# A nanobody against an MpsC domain protein

The target is the Na+-translocating membrane potential-generating system MpsC domain-containing protein from Clostridia, possibly just one domain of it.

Target sequence: MLKNKPMLEKELKRLIVRIHREVYGKGPEDVWVQINYNIATFCCSKSLTHMEEFLLSVPGGEEEVLRLRKNVAGYIKPRLLSEIEIACGVKVLRLTADLCVRTKTLFGAILFQDGFDEKPF

Starting nanobody, numbered sequentially along the chain: EVQLVESGGGVVQPGGSLRLSCVASRITPDFIIDAWYRQTPGNQRDWLATIYFNGGTSYADSVKGRFTVSRDNAKNTVYLQMNSLRPEDTALYYCRDDLNDYWGQGTLVTVSS

Predicted complex (target, then binder):
């Protein structure tokens, strides 16, 4: 568990890109993942589809993009949790994510049951 | 510089089995074969299976229970064991590293009587 933390970060990155592509038809351009003890944080840039990009340019469109992303995220969450647990070998207690439409960034965190490095206290 | 070579495709009858292989010209920490996809003409490539670094596996619903992905690190090879094949499994099969946007030529699987 404590060894290969950089590999686990890469595995989570691969997983996030794959599921995003399968669900939205497009993967994010840049993804970073960082694991600290039992929390992984992630950030995905340029994650919006062409349809979502268009909606951001029209009145009321931002609210529509946010609503769509929230609803879709709710449907994919059980699968995403299962895949993360398989990839990391540790149970997930909580997954949260949010979309910043201003920067077109999807970001969030994963809380694991067990840590991947030394406990910080 | 990294070259992916899929093999093991062929013609089989419905209900038959095939084992596909994928070899990379080299494996580095930044390039790991971990997934299988398939494609029919005129359609996007569909994800089938992934094998993670820890050996954990995940499958698309359409192949779960019939296909098994595995890896032999000593041979730098990833396999896809396909059992109970159906005519709808006819496709060109690809392996890849999901982070890299590189595809090989694929290996053709035809399931017909």

All structures and binding effects described here are computed, and none has been measured.

## Where CDR1 and CDR2 meet the target's helices

The first step makes two replacements in the binder: tyrosine in place of Ile32 in CDR1, and tryptophan in place of Thr50 in CDR2. Ile32 rests against target Met7 and Arg14, while Thr50 only grazes target Arg18. The variant is predicted to perform better than the starting nanobody and becomes the working design.

Tyr32 keeps the old contacts, also packs against target Glu11, and hydrogen-bonds to Glu11 and Arg14. Trp50 spreads over target Arg18, Ile19 and Glu83. Nearby, binder Asp34 gains a salt bridge with target Arg18 and no longer sits close to the like-charged Glu11, although binder Trp47 and Tyr52 lose their contacts with Arg18. Broader packing and better charge pairing probably help, but neither replacement can be credited alone.

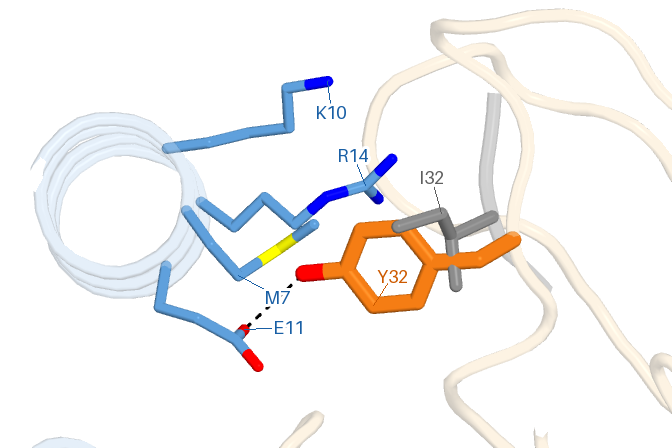
Tyrosine (orange) in place of binder Ile32 (gray), with target Met7, Lys10, Glu11 and Arg14 in blue. These views use one predicted model apiece and draw its polar contacts as dashes; only those that persist from model to model count as bonds in the text.

The next step puts leucine in place of Asp34, a CDR1 residue that now forms salt bridges with target Arg14 and Arg18. With this replacement, the complex is expected to form far less readily, so Asp34 stays. No reliable binding arrangement emerges. Leucine is similar in size but uncharged, and likely leaves both arginines without a partner.

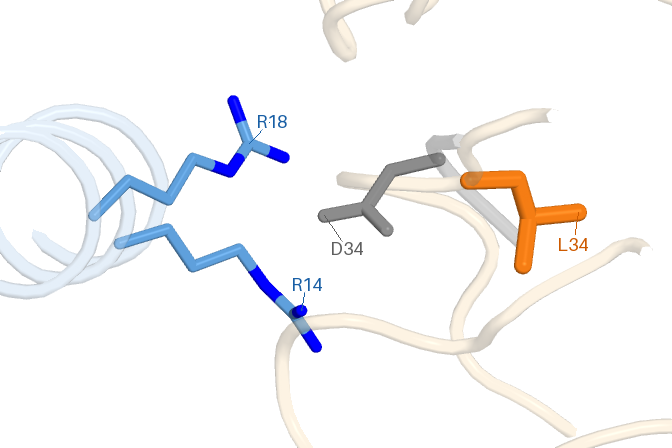
Leucine in place of Asp34, laid onto the earlier design's pose, with target Arg14 and Arg18.

In CDR2, arginine goes in place of Phe53, which leans on target Met7 and makes a backbone hydrogen bond to target Glu11. The model suggests that this greatly hinders recognition, and it is discarded. The variant cannot be placed with confidence. Although arginine could in principle pair with Glu11, a flexible, charged side chain is probably a poor substitute for a ring against methionine.

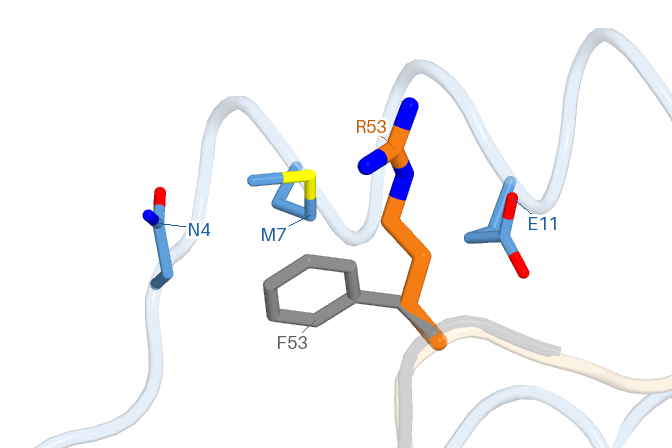
Arginine in place of Phe53, with target Asn4, Met7 and Glu11.

Back in CDR1, glutamate is tried in place of Asp30, which forms a salt bridge with target Lys10. Predicted affinity stays level, and the working design keeps its aspartate. Glu30 loses the bridge and merely brushes target Arg14, so this particular charge pair seems to contribute little.

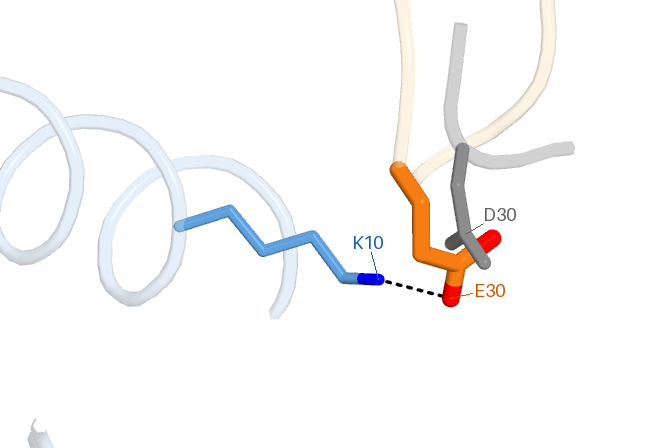
Glutamate in place of Asp30, with target Lys10.

Leucine now goes in place of Tyr52. This CDR2 tyrosine packs against target Glu11, Ile86 and Ala87 and hydrogen-bonds to target Glu83. The replacement is predicted to weaken binding greatly and is dropped. The model finds no convincing complex, perhaps because leucine offers neither the reach of the ring nor its hydroxyl.

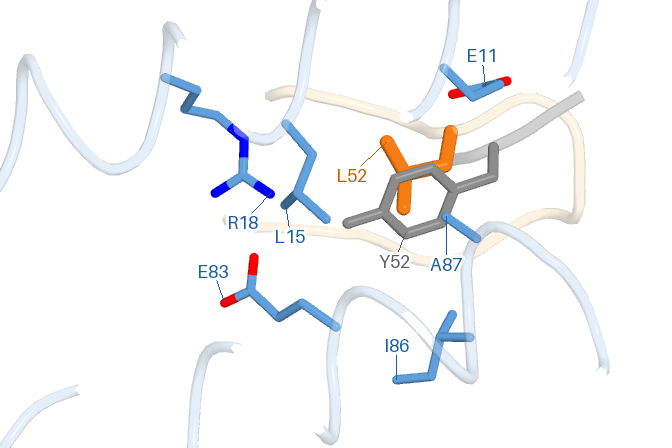
Leucine in place of Tyr52, with target Glu11, Leu15, Arg18, Glu83, Ile86 and Ala87.

The following step puts leucine in place of Asp30, the partner of target Lys10. This variant is predicted to perform worse than the working design and is set aside. Leu30 makes only glancing contact with target Lys10 and Arg14. Since glutamate also loses the salt bridge, at no apparent cost, the likelier problem is a greasy, uncharged side chain beside two positive residues.

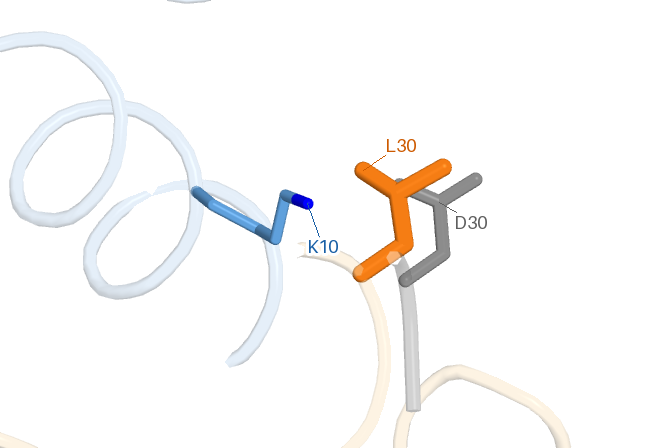
Leucine in place of Asp30, with target Lys10.

## CDR2 and the helix bearing Glu83 and Ile86

Valine is tried in place of Tyr52, whose ring spans target Glu11, Ile86 and Ala87. The complex is expected to form much less readily, and tyrosine remains. No dependable pose is found. Short, branched valine probably leaves much of the ring's space empty, and it cannot hydrogen-bond to target Glu83 through its side chain.

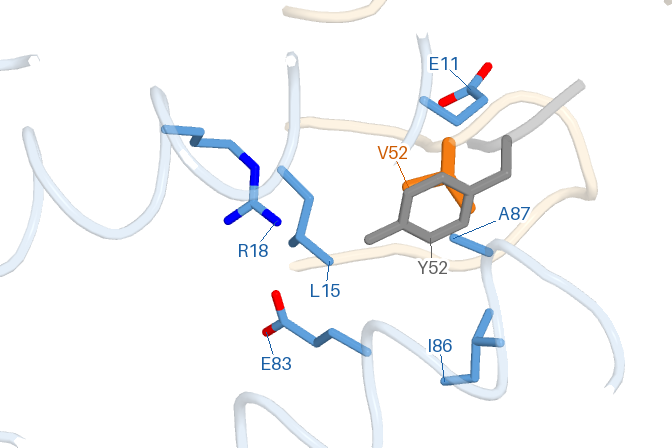
Valine in place of Tyr52, with target residues including Glu11, Glu83, Ile86 and Ala87.

Phenylalanine in place of Tyr52 preserves the ring and removes only the hydroxyl, the group suited to bonding with target Glu83. The model suggests that this severely hinders recognition, so it is not kept. The binder's position is again uncertain. Because so little has changed, this comparison points to the hydroxyl as a key feature: a ring alone appears insufficient.

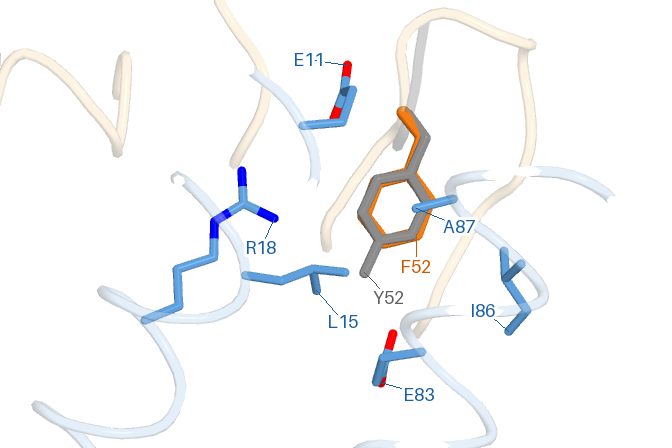
Phenylalanine in place of Tyr52, with target residues including Glu11, Glu83, Ile86 and Ala87.

Isoleucine then goes in place of Tyr52, with its packing on target Ile86 and Ala87 and its bond to Glu83. Predicted affinity falls steeply, leaving the working design unchanged. There is no trustworthy complex to inspect, but isoleucine presumably shares the shortcomings of leucine and valine.

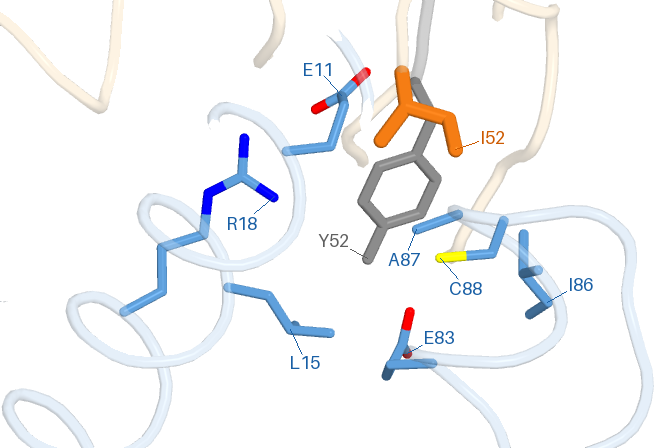
Isoleucine in place of Tyr52, laid onto the earlier design's pose, with target residues including Glu11, Glu83, Ile86 and Ala87.

Further along CDR2, phenylalanine goes in place of Gly56, which lies in faint contact with target Ile86. The computed effect is to weaken binding sharply, and glycine stays. The model gives no firm placement. The ring may lack room, or the loop may need a backbone shape that glycine adopts most easily.

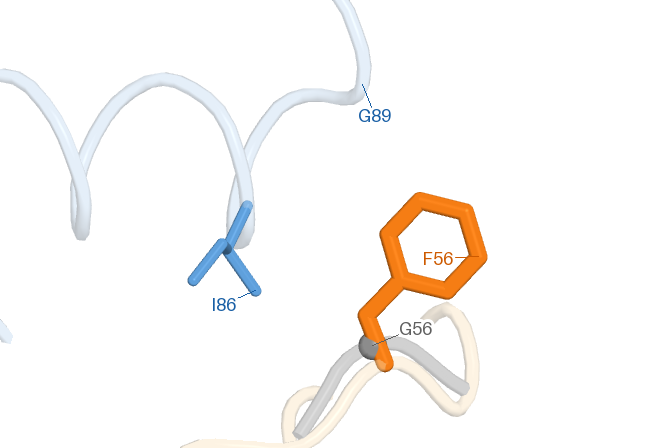
Phenylalanine in place of Gly56, with target Ile86 and Gly89.

## CDR2 between Met7 and Glu83

Tyrosine is tried in place of Phe53, the ring beside target Met7. The variant is predicted to perform on par with the working design, which retains phenylalanine. Tyr53 preserves the Met7 packing and the backbone bond to target Glu11, and also packs against Glu11. Together with the arginine result, this suggests that the ring matters here and a hydroxyl is optional.

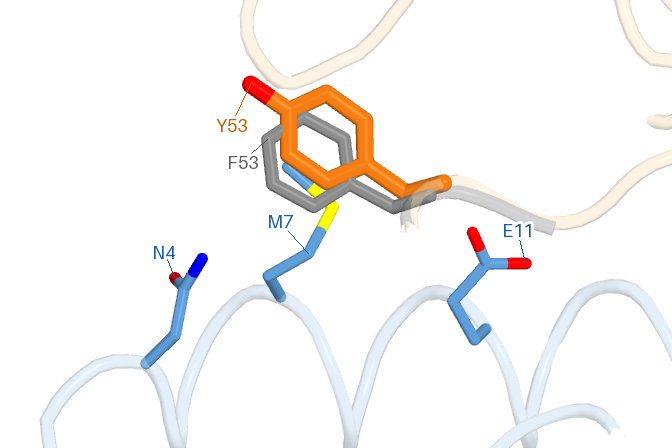
Tyrosine in place of Phe53, with target Asn4, Met7 and Glu11.

Next comes arginine in place of Tyr52, the hydrogen-bond partner of target Glu83. The complex is expected to form far less readily, and the replacement is dropped. No credible pose results. Arginine can donate hydrogen bonds, but its charge may be unwelcome near target Arg18. The position seems to need tyrosine's combination of a rigid ring and a neutral polar tip.

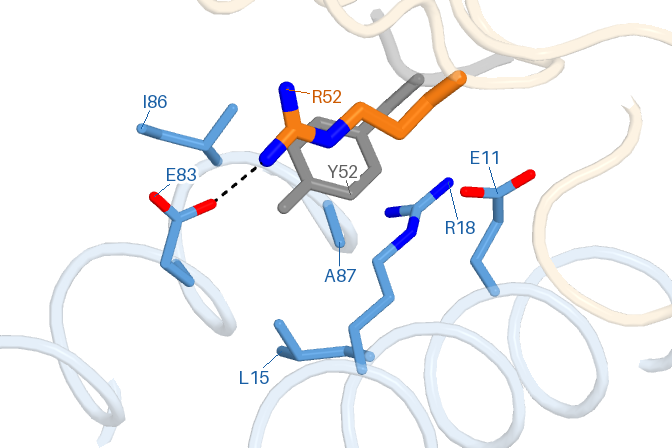
Arginine in place of Tyr52, with target residues including Glu11, Arg18, Glu83 and Ile86.

Tyrosine goes in place of Ser58, another CDR2 residue that hydrogen-bonds to target Glu83. The model suggests that recognition is essentially unaffected, so serine stays. Tyr58 trades the bond for packing against target Arg79 and Glu83. Elsewhere in the binder, Tyr52 regains a hydrogen bond to target Arg18, and Asp98 shifts its salt bridge from target Arg18 to Arg21. Binder Asp34 loses its bridge to Arg18, and Trp50 its packing on Glu83. The gains and losses appear to cancel.

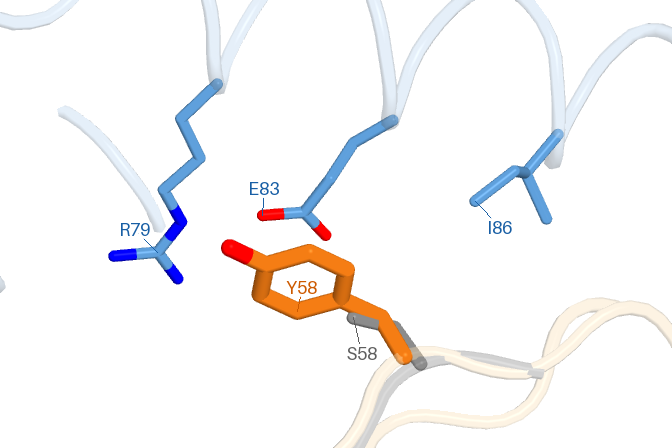
Tyrosine in place of Ser58, with target Arg79, Glu83 and Ile86.

This step combines tryptophan in place of Asn54 in CDR2 with leucine in place of Asn100 in CDR3. Asn54 hydrogen-bonds to the backbone of target Ile86 and Ala87, whereas Asn100 hardly reaches target Arg14. Predicted affinity falls, and neither replacement is kept. Trp54 lies instead against target Lys3, Asn4 and Leu8, and Leu100 makes no lasting contact. Losing the bonds to the target's backbone is a plausible cause, but the two effects cannot be separated.

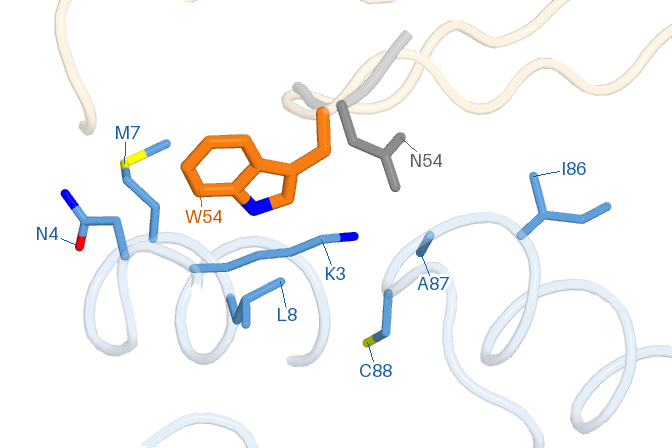
Tryptophan in place of Asn54, with target residues including Lys3, Asn4, Leu8, Ile86 and Ala87.

## The binder's loops at Glu11, Arg14 and Ile86

Asparagine in place of Asp34 keeps the shape of the side chain that bridges target Arg14 and Arg18, but removes its charge. This is predicted to weaken binding, so aspartate remains. Asn34 only skims Arg14. Binder Tyr32 also loses both hydrogen bonds and Asp98 its bridge to target Arg18, although Phe53 gains packing on target Glu11. The milder loss than with leucine suggests that polarity helps, but that negative charge is what best organizes this patch.

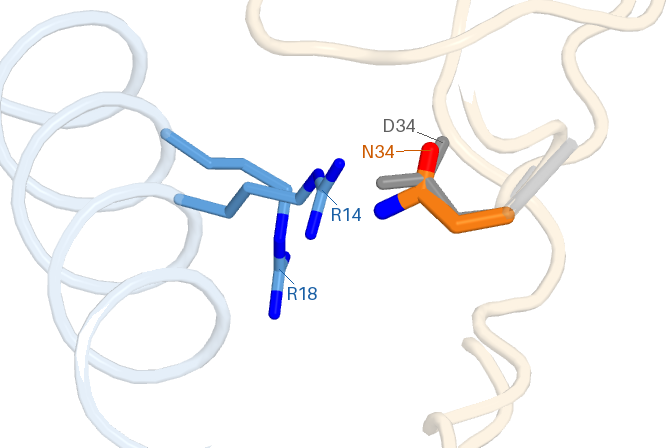
Asparagine in place of Asp34, with target Arg14 and Arg18.

Glutamine goes in place of Tyr32, which packs against target Met7, Glu11 and Arg14 and hydrogen-bonds to the latter two. The variant is predicted to perform better and becomes the working design. Gln32 still hydrogen-bonds to Glu11, and it both packs against Arg14 and makes a backbone hydrogen bond with it. Binder Phe53 gains packing on target Glu11, while Asp30 loses its bridge to target Lys10. A slimmer polar side chain may fit this charged surface more comfortably than a ring, even though it touches less of it.

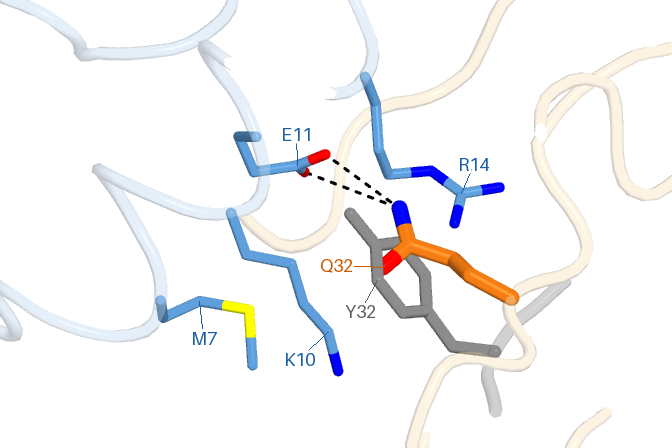
Glutamine in place of Tyr32, with target Met7, Lys10, Glu11 and Arg14.

In CDR2, alanine is tried in place of Thr57, which has only marginal contact with target Ile86. The complex is expected to form more readily, and the replacement joins the working design. Ala57 touches Ile86 just as lightly, so the contacts do not explain the gain.

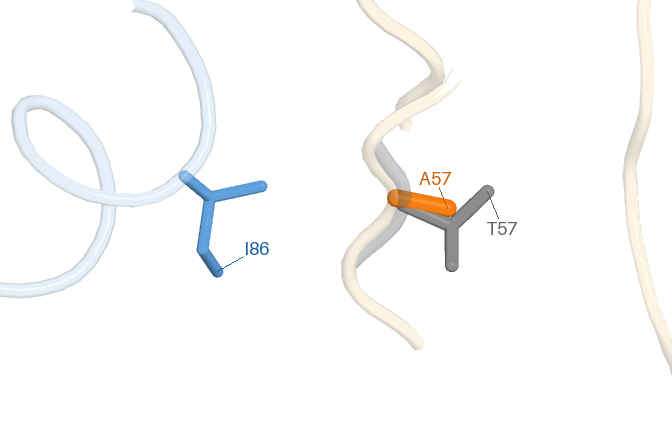
Alanine in place of Thr57, with target Ile86.

## The whole interface

The best design carries glutamine in place of Ile32, tryptophan in place of Thr50 and alanine in place of Thr57. It is predicted to bind far better than the starting nanobody, and its interface is modelled with confidence.

Final sequence: EVQLVESGGGVVQPGGSLRLSCVASRITPDFQIDAWYRQTPGNQRDWLAWIYFNGGASYADSVKGRFTVSRDNAKNTVYLQMNSLRPEDTALYYCRDDLNDYWGQGTLVTVSS

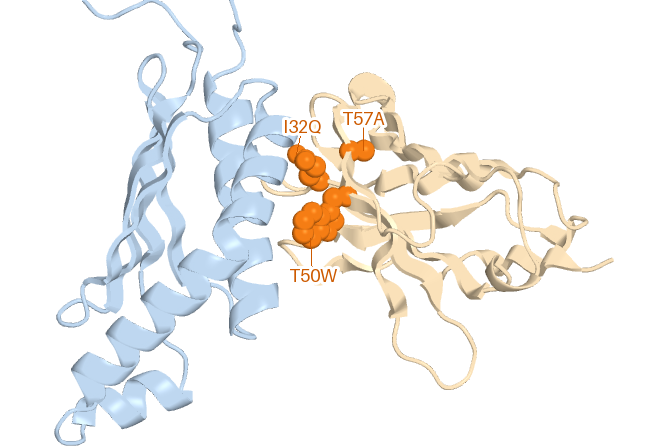
The whole final complex, with the target pale blue, the binder pale orange and the side chains that differ from the start as orange spheres.

The predictions favor a binder that meets target Arg14 and Arg18 with negative charge. Binder Asp34 bridges both, supported by Asp97 and Asp98 in CDR3, which were not varied. They also strongly favor tyrosine at binder position 52, with its ring against target Glu11, Ile86 and Ala87 and a hydrogen bond to Glu83.

Around these anchors, the favored binder has glutamine at 32 to bond with target Glu11, an aromatic ring at 53 against target Met7, and alanine at 57. Trp50 covers target Arg18, Ile19 and Glu83, and Asn54 bonds to the target's backbone, though neither was tested alone. There is more freedom at 30, which accepts either acidic residue, and at 58, which accepts serine or tyrosine.

The predictions argue against neutralizing Asp34, replacing Tyr52 even with phenylalanine, or putting arginine at 53, leucine at 30 or a bulky ring at 56.